# Nanobody variants against RuvA

The target is Holliday junction branch migration complex subunit RuvA, from Legionellales.

Target sequence: MIGWLHGQIIDKHQPGKLVLDVNGVGYDVETSLNTFFQIENGNQPVGLHIHTIVREDALLLYGFLDKEERSLFRSLIKVNGVGPKLAMTVLSSISPKEFIQCIHQENAALLTKLPGIGKKTAERLVVEMRDSIKQFDGSVSDTFQKQAGSTHSQQEAISALEALGYKPQEAWKVMNKIDNGNKSCEQLIREALQILSSR

Starting nanobody, numbered sequentially along the chain: QLQLVESGGGLVQAGGSLRLSCTASGSTFFMGWFRQGPGKEREFVASILVRSGRTYYADSVKGRFTISRDNAKNTLYLQMNSLKSEDTAVYYCAAFPPKSFGGSDLHWGKGTRVTVSS

Backbone model:
Amino acid sequence: MIGWLHGQIIDKHQPGKLVLDVNGVGYDVETSLNTFFQIENGNQPVGLHIHTIVREDALLLYGFLDKEERSLFRSLIKVNGVGPKLAMTVLSSISPKEFIQCIHQENAALLTKLPGIGKKTAERLVVEMRDSIKQFDGSVSDTFQKQAGSTHSQQEAISALEALGYKPQEAWKVMNKIDNGNKSCEQLIREALQILSSR
Amino acid sequence: QLQLVESGGGLVQAGGSLRLSCTASGSTFFMGWFRQGPGKEREFVASILVRSGRTYYADSVKGRFTISRDNAKNTLYLQMNSLKSEDTAVYYCAAFPPKSFGGSDLHWGKGTRVTVSS
């Protein structure tokens, strides 16, 4: 069972599929689109958490940038009617946080808008994943890379805080606490400085 | 069955700007721009996830190119600023329709040529 691969990307021409060269061995790895596009083309190696599926005629490797996404994938594929390809479609269409919130809120209607998910599957997801998503209710490991969908106002506010001498991680942490998606860059900066300066 | 029609290519001086458009004939959940320069393999330029609005850029174009989408018109845009001679390529629009995913069903347009002169 393969749980981790670290190496150079030697083929990335098809979205969601890559070949990872690990000391001369090329591994075919399938990823979500979010993961695929976060991995930069370059000389730097990349590390992926792997979920292995062994079939009589195949060794299938699914790659993730973090353990939380892999755990969500593993929970998804346990639901009857949800295979690995549908699970990757879900992870490519909606953030892990939004998905977990849909399950918490029992919002099957929103889930039906995801590609390949009909009403029956959406209702099954809400029911069958209710208990398993509790493992994600703890703190999400905070890497700013998981926040690739941040707003333009948030990105500008973070840049301004960095120019003022705050570390990027502190800026992202505070921004995630205060940004509800409806605030201007100026308002985000003002609120963030109130928090940061009161320490 | 999904059809993608690109427009906006042309000849432009280095340092200039162009805006590419791509209109899709149907629903998509991923749209992106790829390019193929003379004697080179096709490479990723920029993409957008239709539902979340998340955007991604190749390092070579970050800060110079902006991808956006008009959901009502089902149209993808690529604003290309500060163009360089190495940006000379045929630019292809690509998309996944909602019914197909797995990396094998990416749909391509015919491409639009961008030539950046020195």

All structures and binding changes here are computed predictions, and none has been checked by measurement.

## Leucine 49 to serine

The starting nanobody is the first template. Its Leu49, in the CDR2 loop, only grazes the target's Asn34 and Ser92. With serine there, computed binding goes down, so leucine stays. The variant has no reliable pose, but a small polar group may be a poor substitute for hydrophobic bulk.

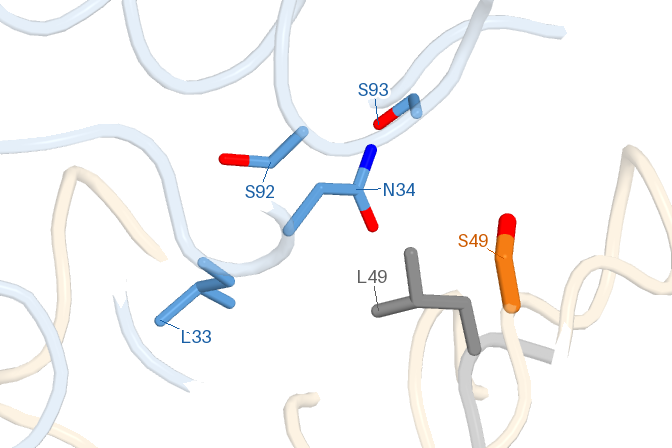
Leucine 49 (gray) to serine (orange), with target residues Leu33, Asn34, Ser92 and Ser93 in blue. Only one of the repeated predictions is pictured each time, with dashes for its possible hydrogen bonds; the text counts only contacts that most of the models share.

## Tyrosine 56 to arginine

The binder's Tyr56, just past CDR2, hydrogen-bonds to the target's Asn34 and rests against its Phe37. Arginine lowers computed binding and is dropped. No dependable complex emerges, though a flexible, charged chain probably cannot replace a ring that both packs and positions a hydroxyl.

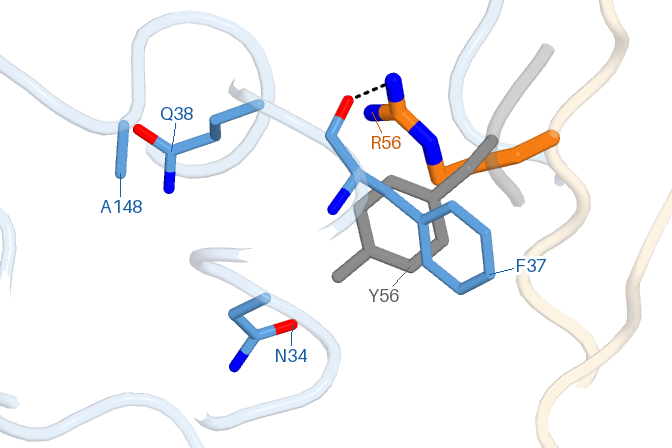
Tyrosine 56 to arginine, near target Asn34, Phe37 and Gln38.

## Phenylalanine 96 to tyrosine

At the base of CDR3, Phe96 lies against target Pro15 and Leu33. Computed binding goes up with tyrosine, and this variant becomes the template. The added hydroxyl hydrogen-bonds to target Gln14 and the backbone of Pro15, which likely explains the gain.

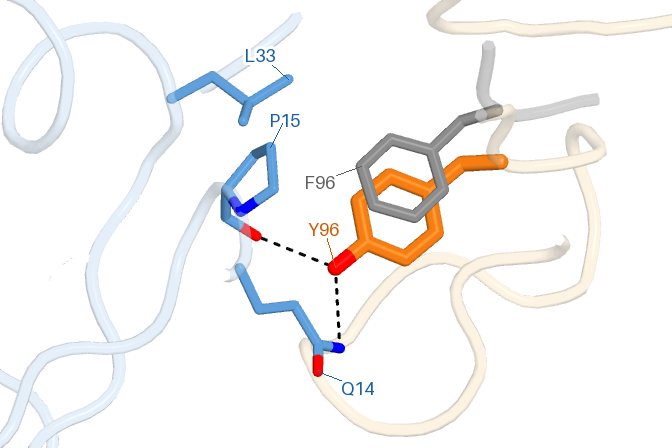
Phenylalanine 96 to tyrosine, with target Gln14, Pro15 and Leu33.

## Arginine 54 to isoleucine

Arg54, in CDR2, hydrogen-bonds to target Ser150 and touches Asn180. Isoleucine leaves computed binding about level, so the template keeps arginine. The new side chain finds no lasting partner, which suggests that the old contacts contribute little.

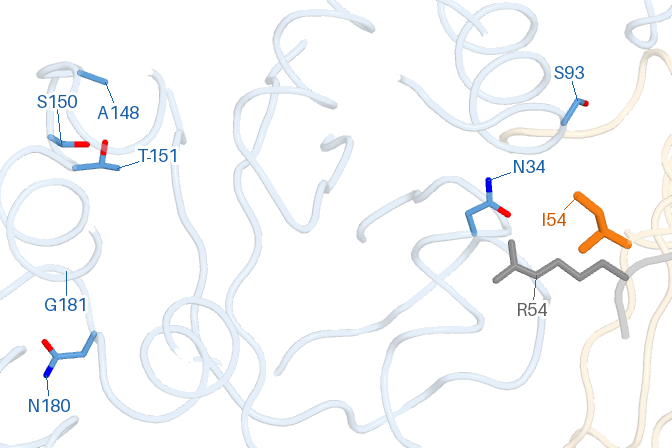
Arginine 54 to isoleucine, with target residues including Ser150 and Asn180.

## Glycine 102 to valine

Gly102, in CDR3, makes only glancing contact with target Glu30 and Lys85. With valine, computed binding goes up sharply, and the edit is carried forward.

Val102 nestles against target Leu33 and Thr89, and its backbone hydrogen-bonds to Thr89. The nanobody shifts: its Phe101 meets target Lys85, while its Phe30 and Phe34 leave target Pro15. Valine probably fills a largely nonpolar gap, though the new pose may also contribute.

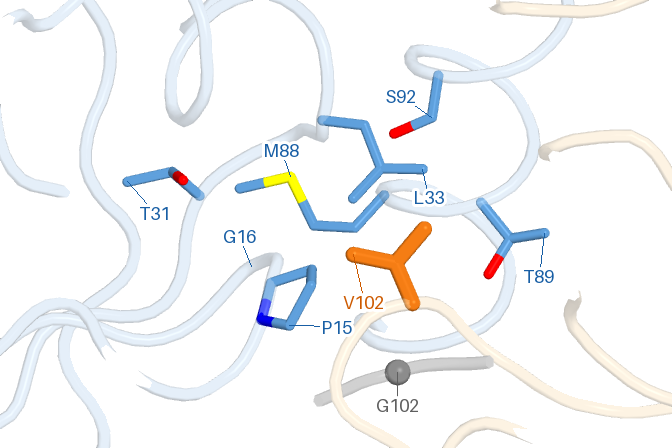
Glycine 102 to valine, among target Leu33, Met88, Thr89 and Ser92.

## Leucine 49 to isoleucine

In the current template, Leu49 sits against target Leu33. Isoleucine raises computed binding and joins the template. It keeps that contact and also reaches target Ser93, although the binder's Phe29 loses touch with Leu33. Since the two side chains are isomers, the benefit likely comes from shape.

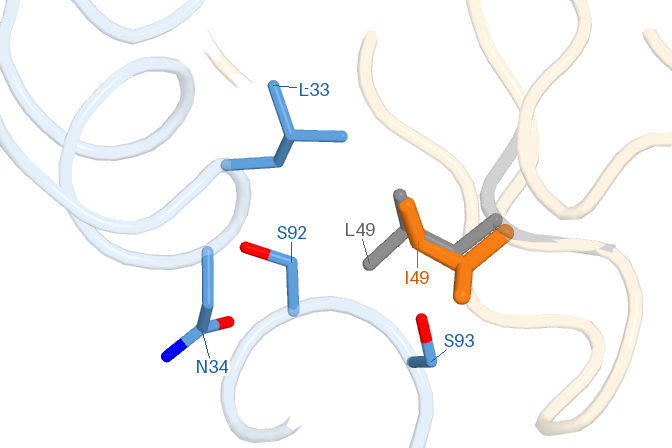
Leucine 49 to isoleucine, beside target Leu33 and Ser93.

## Phenylalanine 101 to isoleucine

The ring of Phe101, in CDR3, lies across target Lys85 and Leu86. Computed binding falls with isoleucine, and the template is unchanged. Only the Lys85 contact survives at this position, so the shorter side chain seems unable to span both residues.

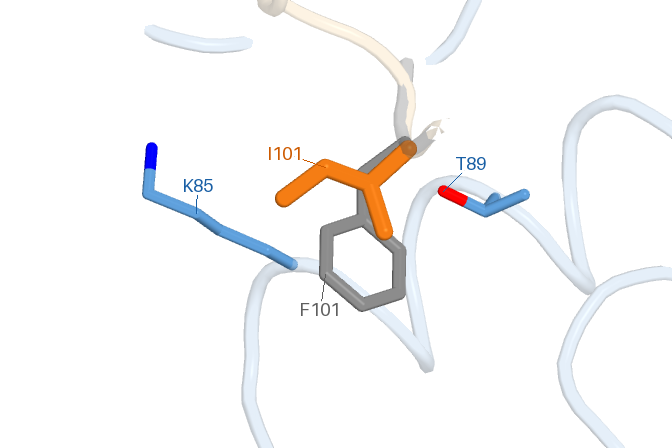
Phenylalanine 101 to isoleucine near target Lys85 and Thr89, with the old binder overlaid on the new pose.

## Valine 102 to lysine

The binder's Val102 touches target Leu33 and Thr89, with a backbone hydrogen bond to the latter. Lysine sends computed binding steeply down, so valine stays. The variant cannot be placed with confidence. A long, charged side chain would plausibly be costly to bury where a compact hydrophobic one fits.

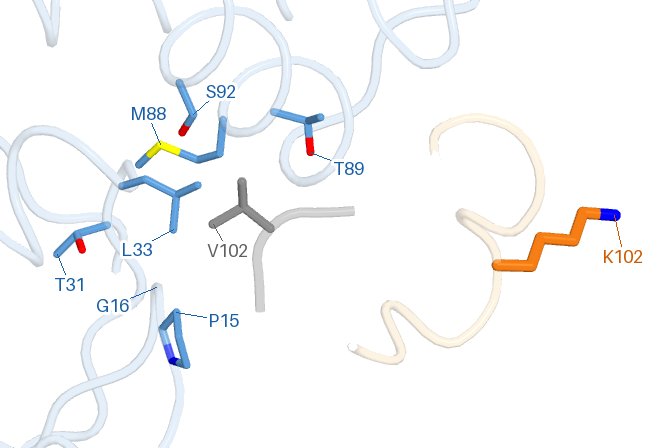
Valine 102 to lysine, overlaid on the earlier pose, near target Leu33, Met88 and Thr89.

## Phenylalanine 101 to tyrosine

This edit adds a hydroxyl to the binder ring that covers target Lys85 and Leu86. Computed binding is essentially unchanged, and phenylalanine is retained. Tyrosine preserves both contacts. Together with the isoleucine variant, this suggests that the broad ring matters and the hydroxyl is merely tolerated.

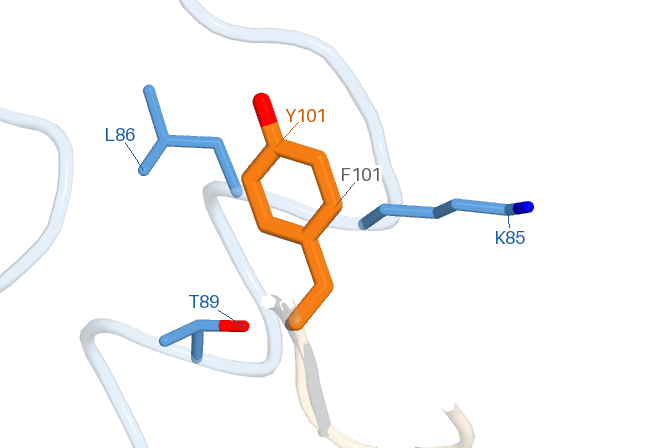
Phenylalanine 101 to tyrosine, with target Lys85, Leu86 and Thr89.

## Phenylalanine 29 to methionine

Phe29, in CDR1, leans on target Thr89 and Pro115. With methionine, computed binding holds about steady, and the template stays as it is. Met29 keeps Pro115 and trades Thr89 for the target's Leu33, Ser92 and Ser93. A flexible hydrophobic chain apparently serves about as well as the ring.

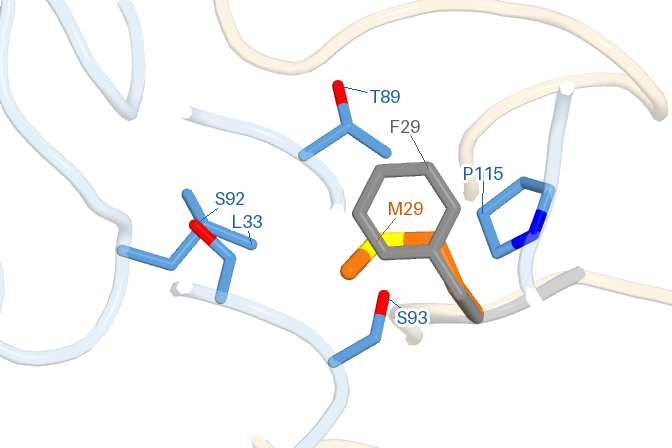
Phenylalanine 29 to methionine near target Leu33, Thr89 and Pro115, with the old binder overlaid on the new pose.

## Glycine 103 to tyrosine

The backbone of Gly103, in CDR3, hydrogen-bonds to target Gln14 and to the backbone of Pro15. Computed binding drops a long way with tyrosine, so glycine remains.

In a shifted pose, Tyr103 keeps the Gln14 bond, touches target Gly16, Lys17, Glu30 and Met88, and hydrogen-bonds to the backbone of Thr31. However, both it and the binder's Tyr96 lose their bonds to Pro15. The added contacts probably cannot make up for unseating the loop.

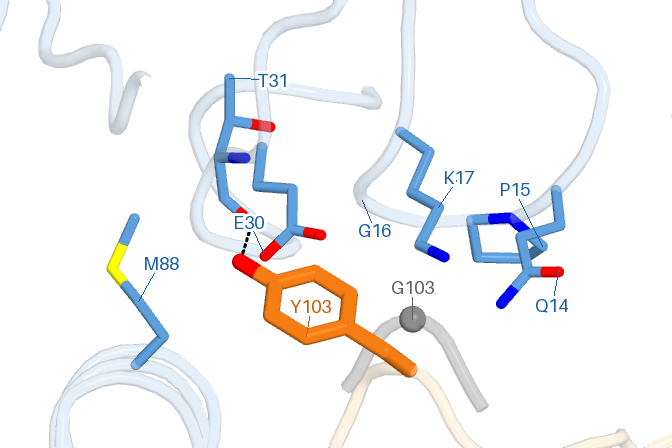
Glycine 103 to tyrosine, among target Gln14, Pro15, Lys17, Thr31 and Met88.

## Phenylalanine 29 to glutamine

Here a polar amide replaces the binder ring that touches target Thr89 and Pro115. Computed binding goes down, and the edit is set aside. Gln29 holds only Pro115, and the binder's Ile49 loses target Ser93. Because the similarly sized methionine is tolerated, polarity is the likely problem.

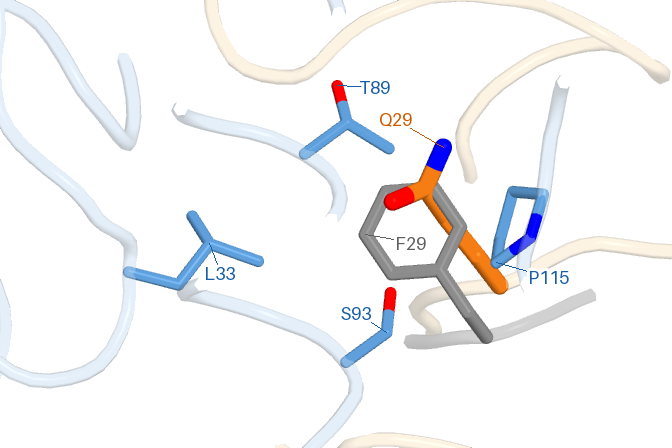
Phenylalanine 29 to glutamine, with target Thr89, Ser93 and Pro115.

## Aspartate 105 to tyrosine

Asp105, in CDR3, just brushes target Gln14. Tyrosine brings a large fall in computed binding, so the template keeps aspartate. There is no trustworthy pose to inspect, and the faint original contact does not explain the loss.

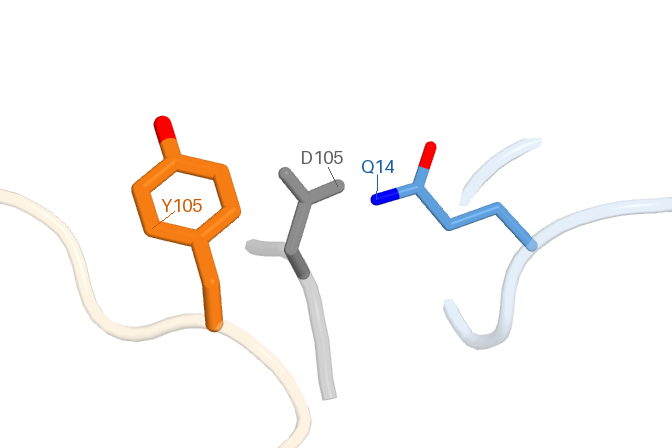
Aspartate 105 to tyrosine, overlaid on the earlier pose, beside target Gln14.

## Aspartate 105 to threonine

The same binder aspartate, scarcely in contact with target Gln14, now becomes a small, neutral threonine. Computed binding goes far down, and aspartate stays.

Thr105 has no stable target contact, and the pose moves. Some contacts form elsewhere, but the binder's Phe101 leaves target Lys85 and Leu86, and its Arg51 leaves target Leu110. Since both replacements fare badly, aspartate may help hold CDR3 in shape.

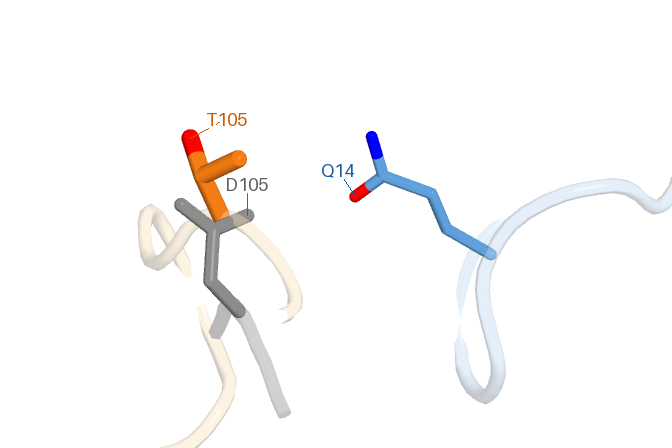
Aspartate 105 to threonine, beside target Gln14.

## Tyrosine 56 to threonine

Threonine puts a hydroxyl on a shorter side chain where the binder's Tyr56 bonds to target Asn34 and lies against Phe37. Computed binding falls heavily, so tyrosine is kept. Thr56 still touches Phe37, but the hydrogen bond is gone. As the arginine variant also suggests, this site seems to need tyrosine's ring and hydroxyl together.

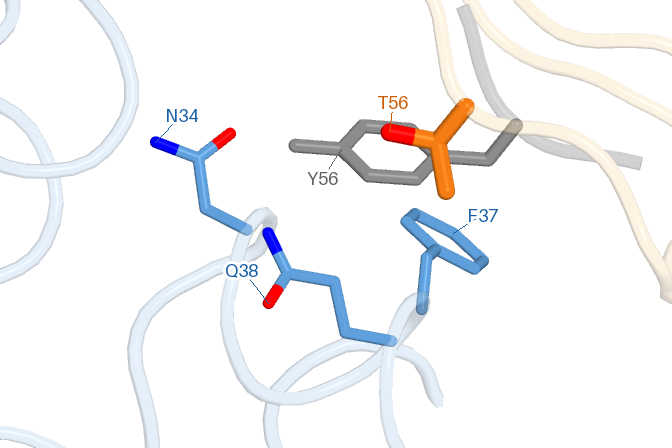
Tyrosine 56 to threonine, with target Asn34, Phe37 and Gln38.

## Glycine 103 to histidine

This edit places an imidazole ring on the binder's Gly103, whose backbone bonds to target Gln14 and Pro15. Computed binding goes down sharply, and the template stands.

The pose shifts, and His103 loses both bonds and touches target Lys85 instead. The binder's Phe101 comes off Lys85 and Leu86, and its Arg51 loses a salt bridge to target Glu98. As with tyrosine, there is probably no room for a ring while the backbone sits close to the target.

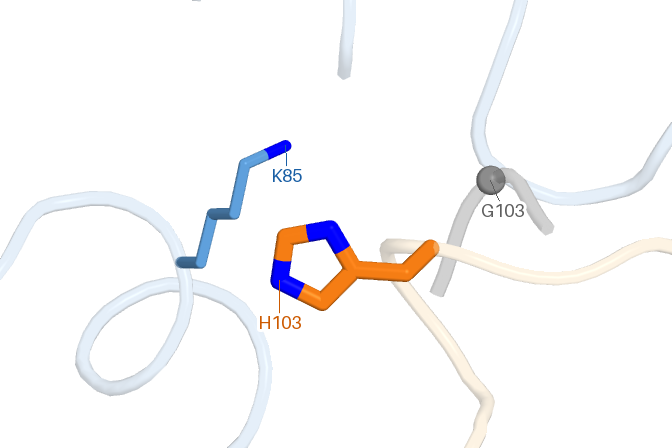
Glycine 103 to histidine near target Lys85, with the old binder overlaid on the new pose.

## The final design

The best design carries three edits: phenylalanine 96 to tyrosine, glycine 102 to valine and leucine 49 to isoleucine. Its computed binding is far above that of the start, and its interface is predicted with confidence.

Final sequence: QLQLVESGGGLVQAGGSLRLSCTASGSTFFMGWFRQGPGKEREFVASIIVRSGRTYYADSVKGRFTISRDNAKNTLYLQMNSLKSEDTAVYYCAAYPPKSFVGSDLHWGKGTRVTVSS

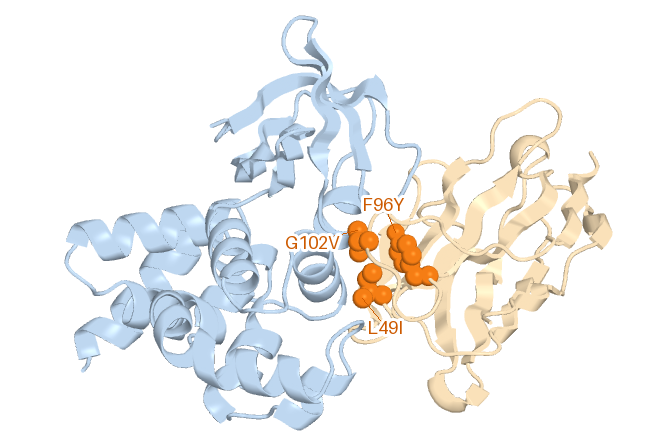
The final complex, with the target pale blue, the binder pale orange and the side chains that differ from the start as orange spheres.

## What RuvA wants from a binder

The predictions favor compact, branched hydrophobic side chains around the target's Leu33: valine at binder position 102, which also meets Thr89, and isoleucine at 49, which reaches Ser93. Binder position 101 does best with an aromatic ring over target Lys85 and Leu86, while 29 accepts phenylalanine or methionine against target Pro115.

They also favor tyrosine at binder positions 56 and 96, bonding to target Asn34 and the Pro15 backbone respectively. Gly103 is worth keeping for its backbone bonds, and Asp105 despite its minimal contact. In the final model, the binder's Phe30, Phe44 and Ser47 gather around target Phe37, and its Arg51 pairs with target Glu98, though no variant tests these positions.

The predictions argue against serine at 49, glutamine at 29, isoleucine at 101, lysine at 102, rings at 103, and replacing Tyr56 or Asp105. Extra contacts appear to be worth little if they cost CDR3 its hydrogen bonds to the target's Gln14–Pro15 loop.